Editing an antibody Fv against a YdhG-like protein

The target is a YdhG-like domain-containing protein from Propionibacteriales.

Target sequence: MAESEFANVDDYLATQPAEVREVLENVRQVLHDAVPGAGETISYNMPTLTLDDKPLLYFSGWKQHISLYPIPPVDEDLAAAITPYIAGKGTLKFPLQEPIPYDLVARIAGAFVAGRGK

Starting Fv, with heavy (HC) and light (LC) chains each numbered sequentially: VH: QVQLQQSGPGLVKPSQTLSLTCGISGDSIDSGYQAWNWLRQSPSRGLEWLGRTIPFIDDLNDYAVSMKSRITINPDTSRNQFSLQLNSVTPEDTAVYYCARPLPDTGYLPAHGFGVWGRGTLVTVSS VL: QSVLTQPPSASGTPGQRVTISCSGSSSNIVSKNVNWYQQVPGKPPKLLIYYNDERPSGVSDRFSGSKSGTSASLAISGLQSEDEADYYCEAPYKGRGDAVFGGGTKLTVL

This is the structural model for those sequences.
Amino acid sequence: MAESEFANVDDYLATQPAEVREVLENVRQVLHDAVPGAGETISYNMPTLTLDDKPLLYFSGWKQHISLYPIPPVDEDLAAAITPYIAGKGTLKFPLQEPIPYDLVARIAGAFVAGRGK
Amino acid sequence: QVQLQQSGPGLVKPSQTLSLTCGISGDSIDSGYQAWNWLRQSPSRGLEWLGRTIPFIDDLNDYAVSMKSRITINPDTSRNQFSLQLNSVTPEDTAVYYCARPLPDTGYLPAHGFGVWGRGTLVTVSS
Amino acid sequence: QSVLTQPPSASGTPGQRVTISCSGSSSNIVSKNVNWYQQVPGKPPKLLIYYNDERPSGVSDRFSGSKSGTSASLAISGLQSEDEADYYCEAPYKGRGDAVFGGGTKLTVL
Repeated sequence: MAESEFANVDDYLATQPAEVREVLENVRQVLHDAVPGAGETISYNMPTLTLDDKPLLYFSGWKQHISLYPIPPVDEDLAAAITPYIAGKGTLKFPLQEPIPYDLVARIAGAFVAGRGK
Repeated sequence: QVQLQQSGPGLVKPSQTLSLTCGISGDSIDSGYQAWNWLRQSPSRGLEWLGRTIPFIDDLNDYAVSMKSRITINPDTSRNQFSLQLNSVTPEDTAVYYCARPLPDTGYLPAHGFGVWGRGTLVTVSS
Repeated sequence: QSVLTQPPSASGTPGQRVTISCSGSSSNIVSKNVNWYQQVPGKPPKLLIYYNDERPSGVSDRFSGSKSGTSASLAISGLQSEDEADYYCEAPYKGRGDAVFGGGTKLTVL
């Protein structure tokens, strides 16, 4: 009955195909570099970055892309930059068949942090 | 000033499908940061979380392990509501059913803790 | 059954401090945040405490929460007759995030 239960992000990543896992490890590192003091947990069966023990953002791997959730409040420049990756109501999807824009991922992480203090 | 208003029949026959609806006022089901939950409460089992729909994660549905073979939760954007369907009910499914939403947090993610609740709907499963 | 254990009842007199315990395990309370709810008969639960010790807007500071090891506690100071209710703890199950509730504690104000 506890299938798909992940104790931590490492356990989640271990279930991913090697190509997806490599990208997710890079995303994970970029997120931690962009958010000093961030922690990790699993929420909704997916990797969760935390700050002050509260959820900041979620990220996950899929067969053909990786995703960040949700879409944070962004200024006009960042809004334009993320527009190609917007999917659905609150998802940013990054296709694995194209270079992952890690600099954009770092900027998105900063936007999540900036939105927290409102 | 968010309010949740539940509707649906209070009597369901065994082996049939229990169907309930939760209407939302003062918020949008598509707000980018909310999860929409169903729970139930009975004297024998107490409070139980049944599942949720999370529109900002591609309408992800997350169901209690004990329920996942029988449960469906669907958002309905056009009516600003979400539903519960529980298949193949037995008298053990008799309970007061609640819909609930977490509190907002300082972040833009579903808050921890169920801060807004519907009034509850007693559903009796009996022939 | 629930993996969170509460005493089935508690009591106190007006003005006293009462605590209600919630015993769990390393799978929930140690690694996860605990929430507390008050339920008056005929009404839905009301959130009193979230993230172990935070209060929603509009909840009296007479209510406080704490967590230590595999146990969490709700404290009610300056006990009042309207505090007579059922109290539930809740925490996510480790890894899955399913919400798990304690069996509840009926508080009687003598």

All structures and outcomes described here are computed predictions, and none has been measured.

The first variant, HC P110K + LC Y51D + LC E54Q, is predicted to be strongly damaging relative to the start. Originally LC Y51 rests against target K54 and LC E54 forms a salt bridge with it, while HC P110 grazes target Y44. None of the replacements keeps a stable contact. Removing the lysine's aromatic neighbor and an acidic partner together is a plausible cause.

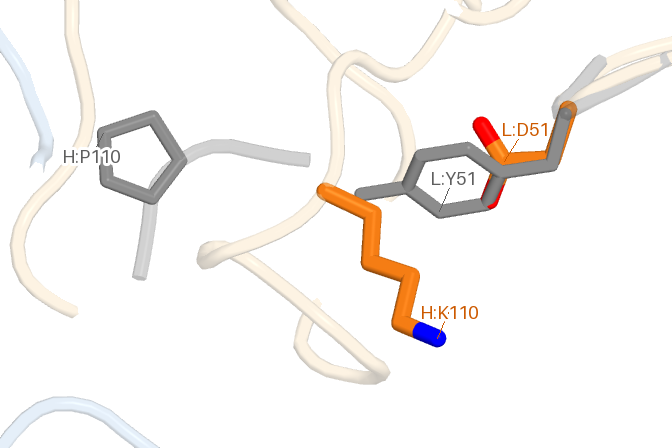
LC Y51D and HC P110K, with the old binder overlaid on the new pose, old side chains gray and new ones orange; target residues, otherwise blue, are too distant to appear. The close-ups each come from a single predicted structure, whose polar contacts are dashed; the text follows the consensus of the predictions, so the two can differ.

HC F56Q + HC I57Y + HC L60Y is computed to be highly unfavorable. In the starting design, HC F56 lies against target Y58 and P70, HC I57 against target Y44, M46 and Y69, and HC L60 brushes target Y44. The variant cannot be placed reliably, so disruption of this hydrophobic patch is only an inference.

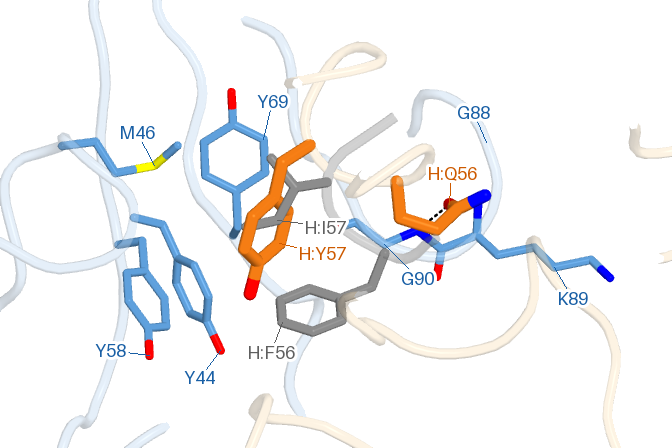
HC F56Q and HC I57Y near target Y44, M46, Y58 and Y69.

HC G32N + HC D105Y + LC N33Y is predicted to be advantageous and becomes the best design so far. Where glycine only skimmed target P70, HC N32 packs against target I71 and hydrogen-bonds to its backbone. HC Y105 trades the aspartate's salt bridge with target K54 for packing on target P73, a common pairing of aromatic ring and proline. LC position 33 has no lasting contact either way. The heavy-chain edits look the likelier contributors, though neither is tested alone.

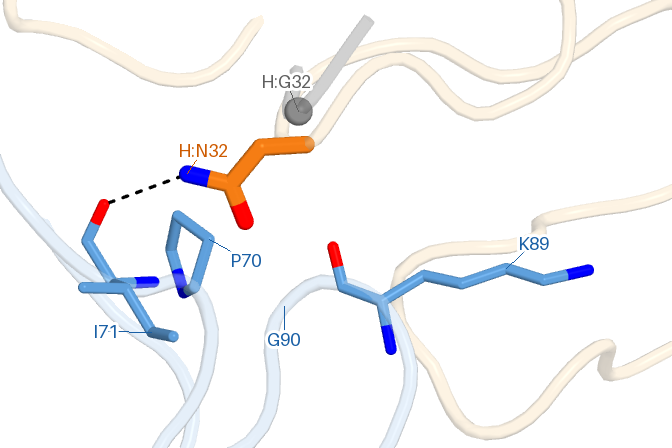
HC G32N beside target P70, I71, K89 and G90.

On this new background, HC F56W + HC I57Y + HC Y108D is predicted to be severely damaging. HC F56 and I57 previously shared target Y58 and Y69, while HC Y108 packed against target L51, K54, L56 and R116. No dependable pose emerges afterward. The larger rings may crowd the tyrosine patch, but the three effects cannot be separated.

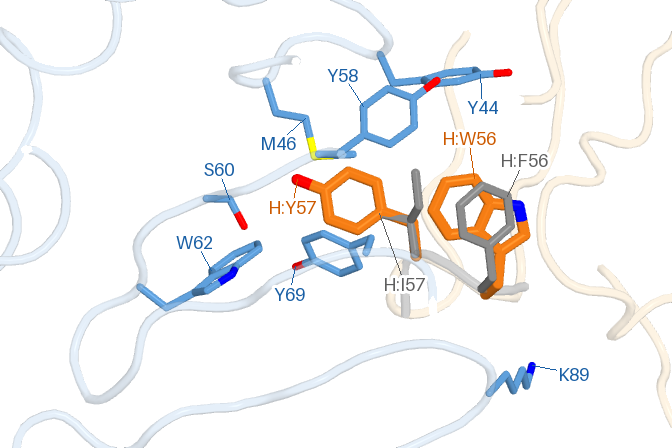
HC F56W and HC I57Y with target Y44, M46, Y58, W62 and Y69.

The single edit HC L109F is computed to be unfavorable. The leucine fits along target P55 through Y58 and against P70, with a main-chain hydrogen bond to target P55. Phenylalanine hardly reaches that proline, the binder shifts, and HC F56 loses target Y69 and T91. In this setting, a rigid ring apparently cannot follow the surface as the branched chain does.

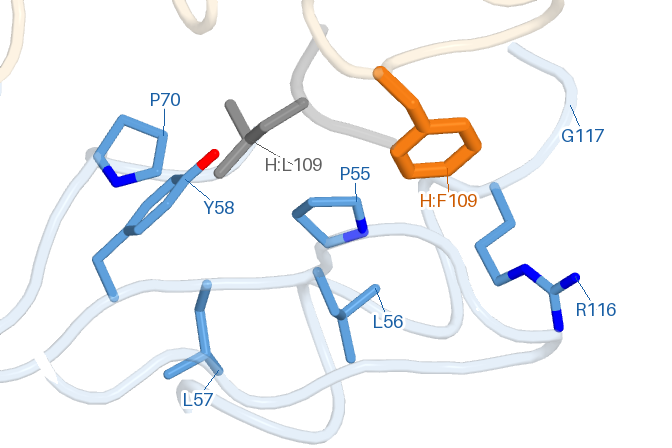
HC L109F with target P55, L56, L57, Y58 and P70.

For HC N32W + HC P55Y + HC F56D, the computed outcome is very unfavorable. HC W32 spreads over target P70, I71, K89 and G90 but lacks the asparagine's hydrogen bond, and HC Y55 loses the proline's faint contact with target K89. In a shifted pose, HC D56 sits by target G88 and K89 instead of Y58, Y69 and P70. The new contacts probably fail to repay the lost aromatic packing.

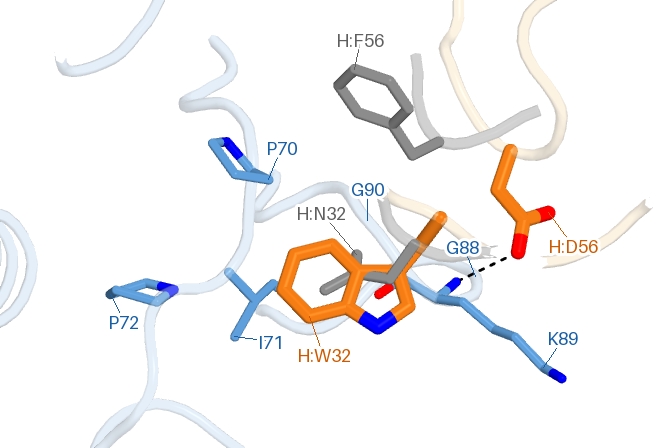
HC F56D and HC N32W near target P70, I71, G88 and K89, with the old binder overlaid on the new pose.

HC I57L is predicted to be tolerated, but brings no gain and is not kept. Leucine meets the same target residues as isoleucine: Y44, M46, Y58 and Y69. Aliphatic character and size seem to matter more here than where the chain branches.

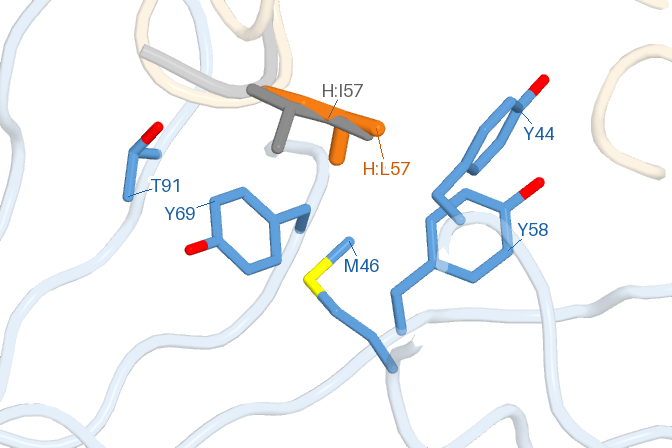
HC I57L among target Y44, M46, Y58 and Y69.

HC N32M is computed to be neutral, so asparagine stays. Methionine gives up the hydrogen bond to the target I71 backbone and packs against target P70, I71 and G90. Elsewhere, contacts are both gained and lost, the losses including the salt bridge from HC D58 to target K93. Broader packing may roughly offset the missing polar interactions.

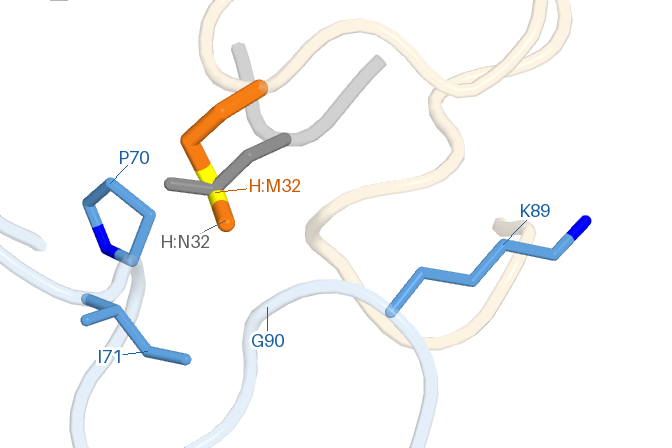
HC N32M next to target P70, I71, K89 and G90.

HC I54F + HC L60V + LC R96I is predicted to be strongly damaging. HC position 54 stays on target Y44, and HC V60 finds target W62. However, LC I96 loses both the arginine's packing on target N45 and its main-chain bond to target Y44, while HC F56 and I57 let go of target Y58 and Y44, respectively. The harm may arise in either chain.

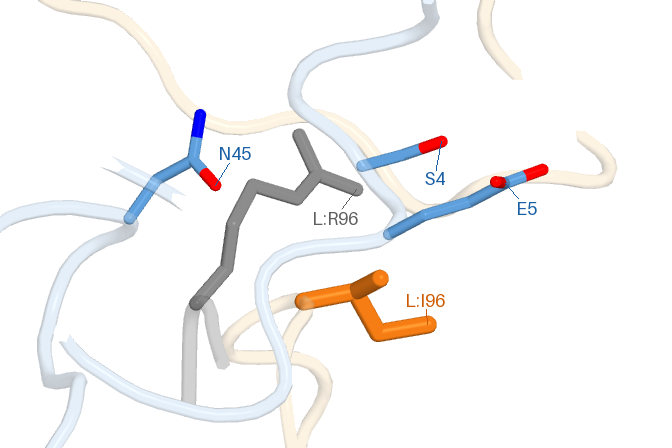
LC R96I near target S4, E5 and N45, with the old binder overlaid on the new pose.

HC Y33G + HC L109F + LC G95S is computed to be favorable, and all three edits enter the best design so far. LC G95 offered only a main-chain bond to target N45. Serine keeps it, adds hydrogen bonds to target E5, N45 and the backbones of F6 and Y44, and packs against target F6 and I42. A small hydroxyl-bearing residue appears well suited to this polar site.

Meanwhile, HC G33 gives up the tyrosine's bond to the target I71 backbone, and HC F109 now lies against target Y58 and P70. Since HC L109F was unfavorable alone, its companions presumably accommodate or outweigh it. Removing HC Y33 might make room, or the serine might pay the cost.

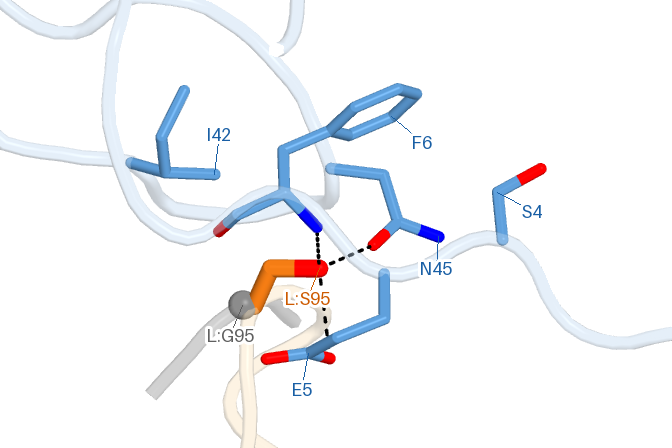
LC G95S with target S4, E5, F6, I42 and N45.

The prediction for HC G107I + HC P110I + LC Y51R is that it is very damaging. The binder moves, HC position 107 leaves the vicinity of target R116 for target T50 and D53, and HC position 110 remains only loosely engaged. LC R51 loses the tyrosine's packing on target K54 and P55. Positive charge beside a lysine may be to blame, as may reshaping a loop by replacing its glycine and proline.

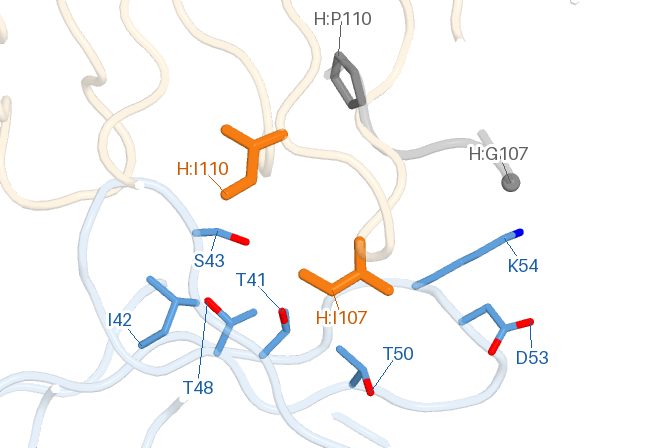
HC G107I and HC P110I near target I42, T50, D53 and K54, with the old binder overlaid on the new pose.

HC R52L + HC P55W + HC F56Q is computed to be highly unfavorable. HC L52 still touches target Y44, and HC W55 finds no consistent partner. HC Q56 retains the backbone bond to target T91 but exchanges the ring's contacts with target Y44, Y58, Y69 and P70 for G90, and the pose changes. Lost aromatic packing is again a likely contributor.

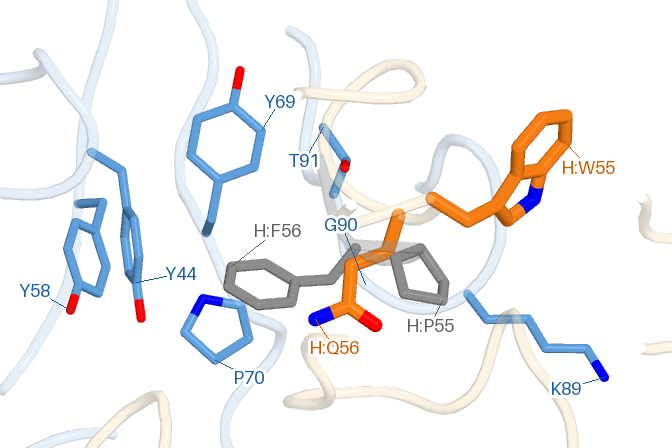
HC F56Q and HC P55W with target Y44, Y58, Y69, P70, G90 and T91.

HC T106I is predicted to be tolerated and is not carried forward. Threonine only skims target G115 and G117, and with isoleucine a main-chain bond forms to target G117. That bond involves no side chain, which may explain the indifference.

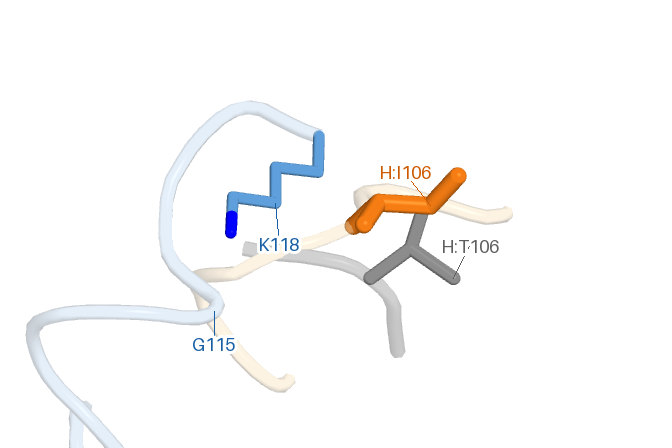
HC T106I near target G115 and K118.

On its own, HC Y108D is predicted to be advantageous, giving a new best design so far. The tyrosine leaned on target K54, whereas aspartate engages target R116 through a salt bridge, packing and a backbone hydrogen bond. As the binder repositions, HC Y105 gains target P72 and P73, although HC D30 loses its salt bridge to target K89 and HC F56 leaves target Y58. Charge pairing plausibly drives the gain. The earlier failure containing this edit may therefore reflect its companions or the different background.

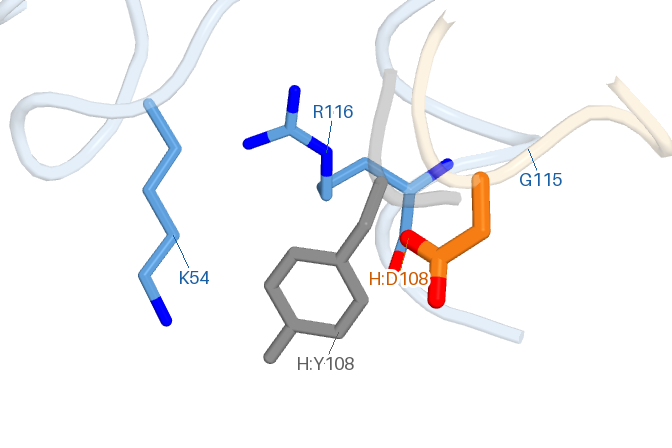
HC Y108D with target K54, G115 and R116.

HC P55D + HC D58W + LC Y33S is computed to be strongly unfavorable. Beforehand, HC P55 packs against target K89, HC D58 pairs with target K93, and LC Y33 has come to rest on target P55. The variant's placement is too uncertain to read new contacts, and losing any of the old ones could contribute.

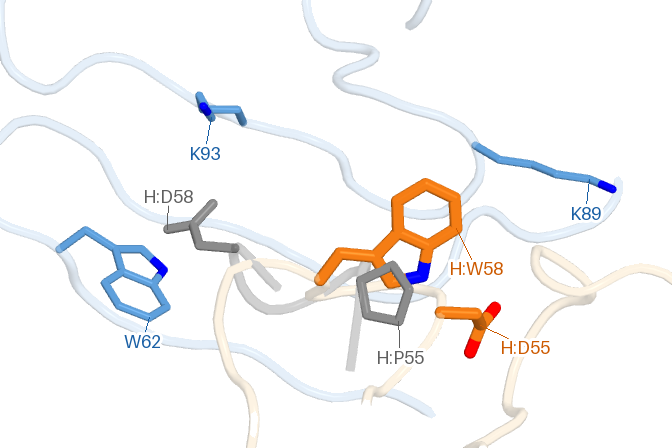
HC D58W and HC P55D near target W62, K89 and K93.

The best design overall carries HC G32N + HC Y33G + HC D105Y + HC Y108D + HC L109F + LC N33Y + LC G95S. It is computed to be far more favorable than the start, with a confidently predicted interface.

Its sequence: VH: QVQLQQSGPGLVKPSQTLSLTCGISGDSIDSNGQAWNWLRQSPSRGLEWLGRTIPFIDDLNDYAVSMKSRITINPDTSRNQFSLQLNSVTPEDTAVYYCARPLPYTGDFPAHGFGVWGRGTLVTVSS VL: QSVLTQPPSASGTPGQRVTISCSGSSSNIVSKYVNWYQQVPGKPPKLLIYYNDERPSGVSDRFSGSKSGTSASLAISGLQSEDEADYYCEAPYKSRGDAVFGGGTKLTVL

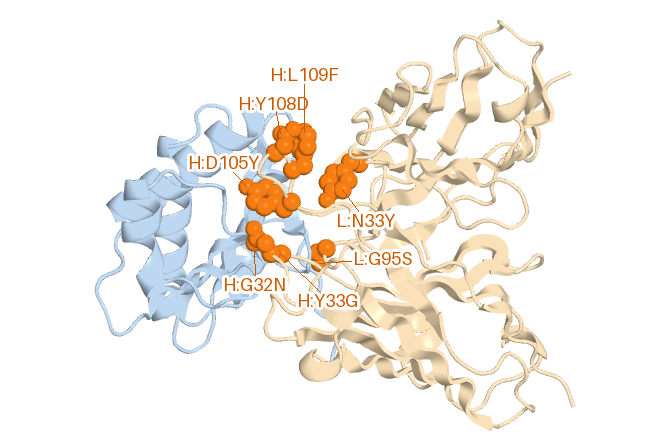
The whole final complex, with the target pale blue, the binder pale orange and side chains that differ from the start as orange spheres.

Against this target, the predictions favor a hydrophobic center: phenylalanine at HC 56 and a medium aliphatic residue at HC 57, together covering target Y44, M46 and Y69. Around it they favor acids facing the target's basic residues, with HC D108 at R116, HC D58 at K93, HC D59 at K89, and LC D53 and E54 at K54, where LC Y51 also packs. Only HC D108 has its benefit isolated. Favored as parts of combinations are serine at LC 95 for target E5 and N45, tyrosine at HC 105 for the target's P70, P72 and P73, and asparagine at HC 32 for target I71, where methionine is also tolerated.

The predictions disfavor combinations that make HC 56 polar, put larger rings at HC 56 to 58, place a charge at LC 51 or replace LC R96 with isoleucine. Phenylalanine at HC 109 is disfavored as a lone edit, and is favored only in the company of HC Y33G and LC G95S.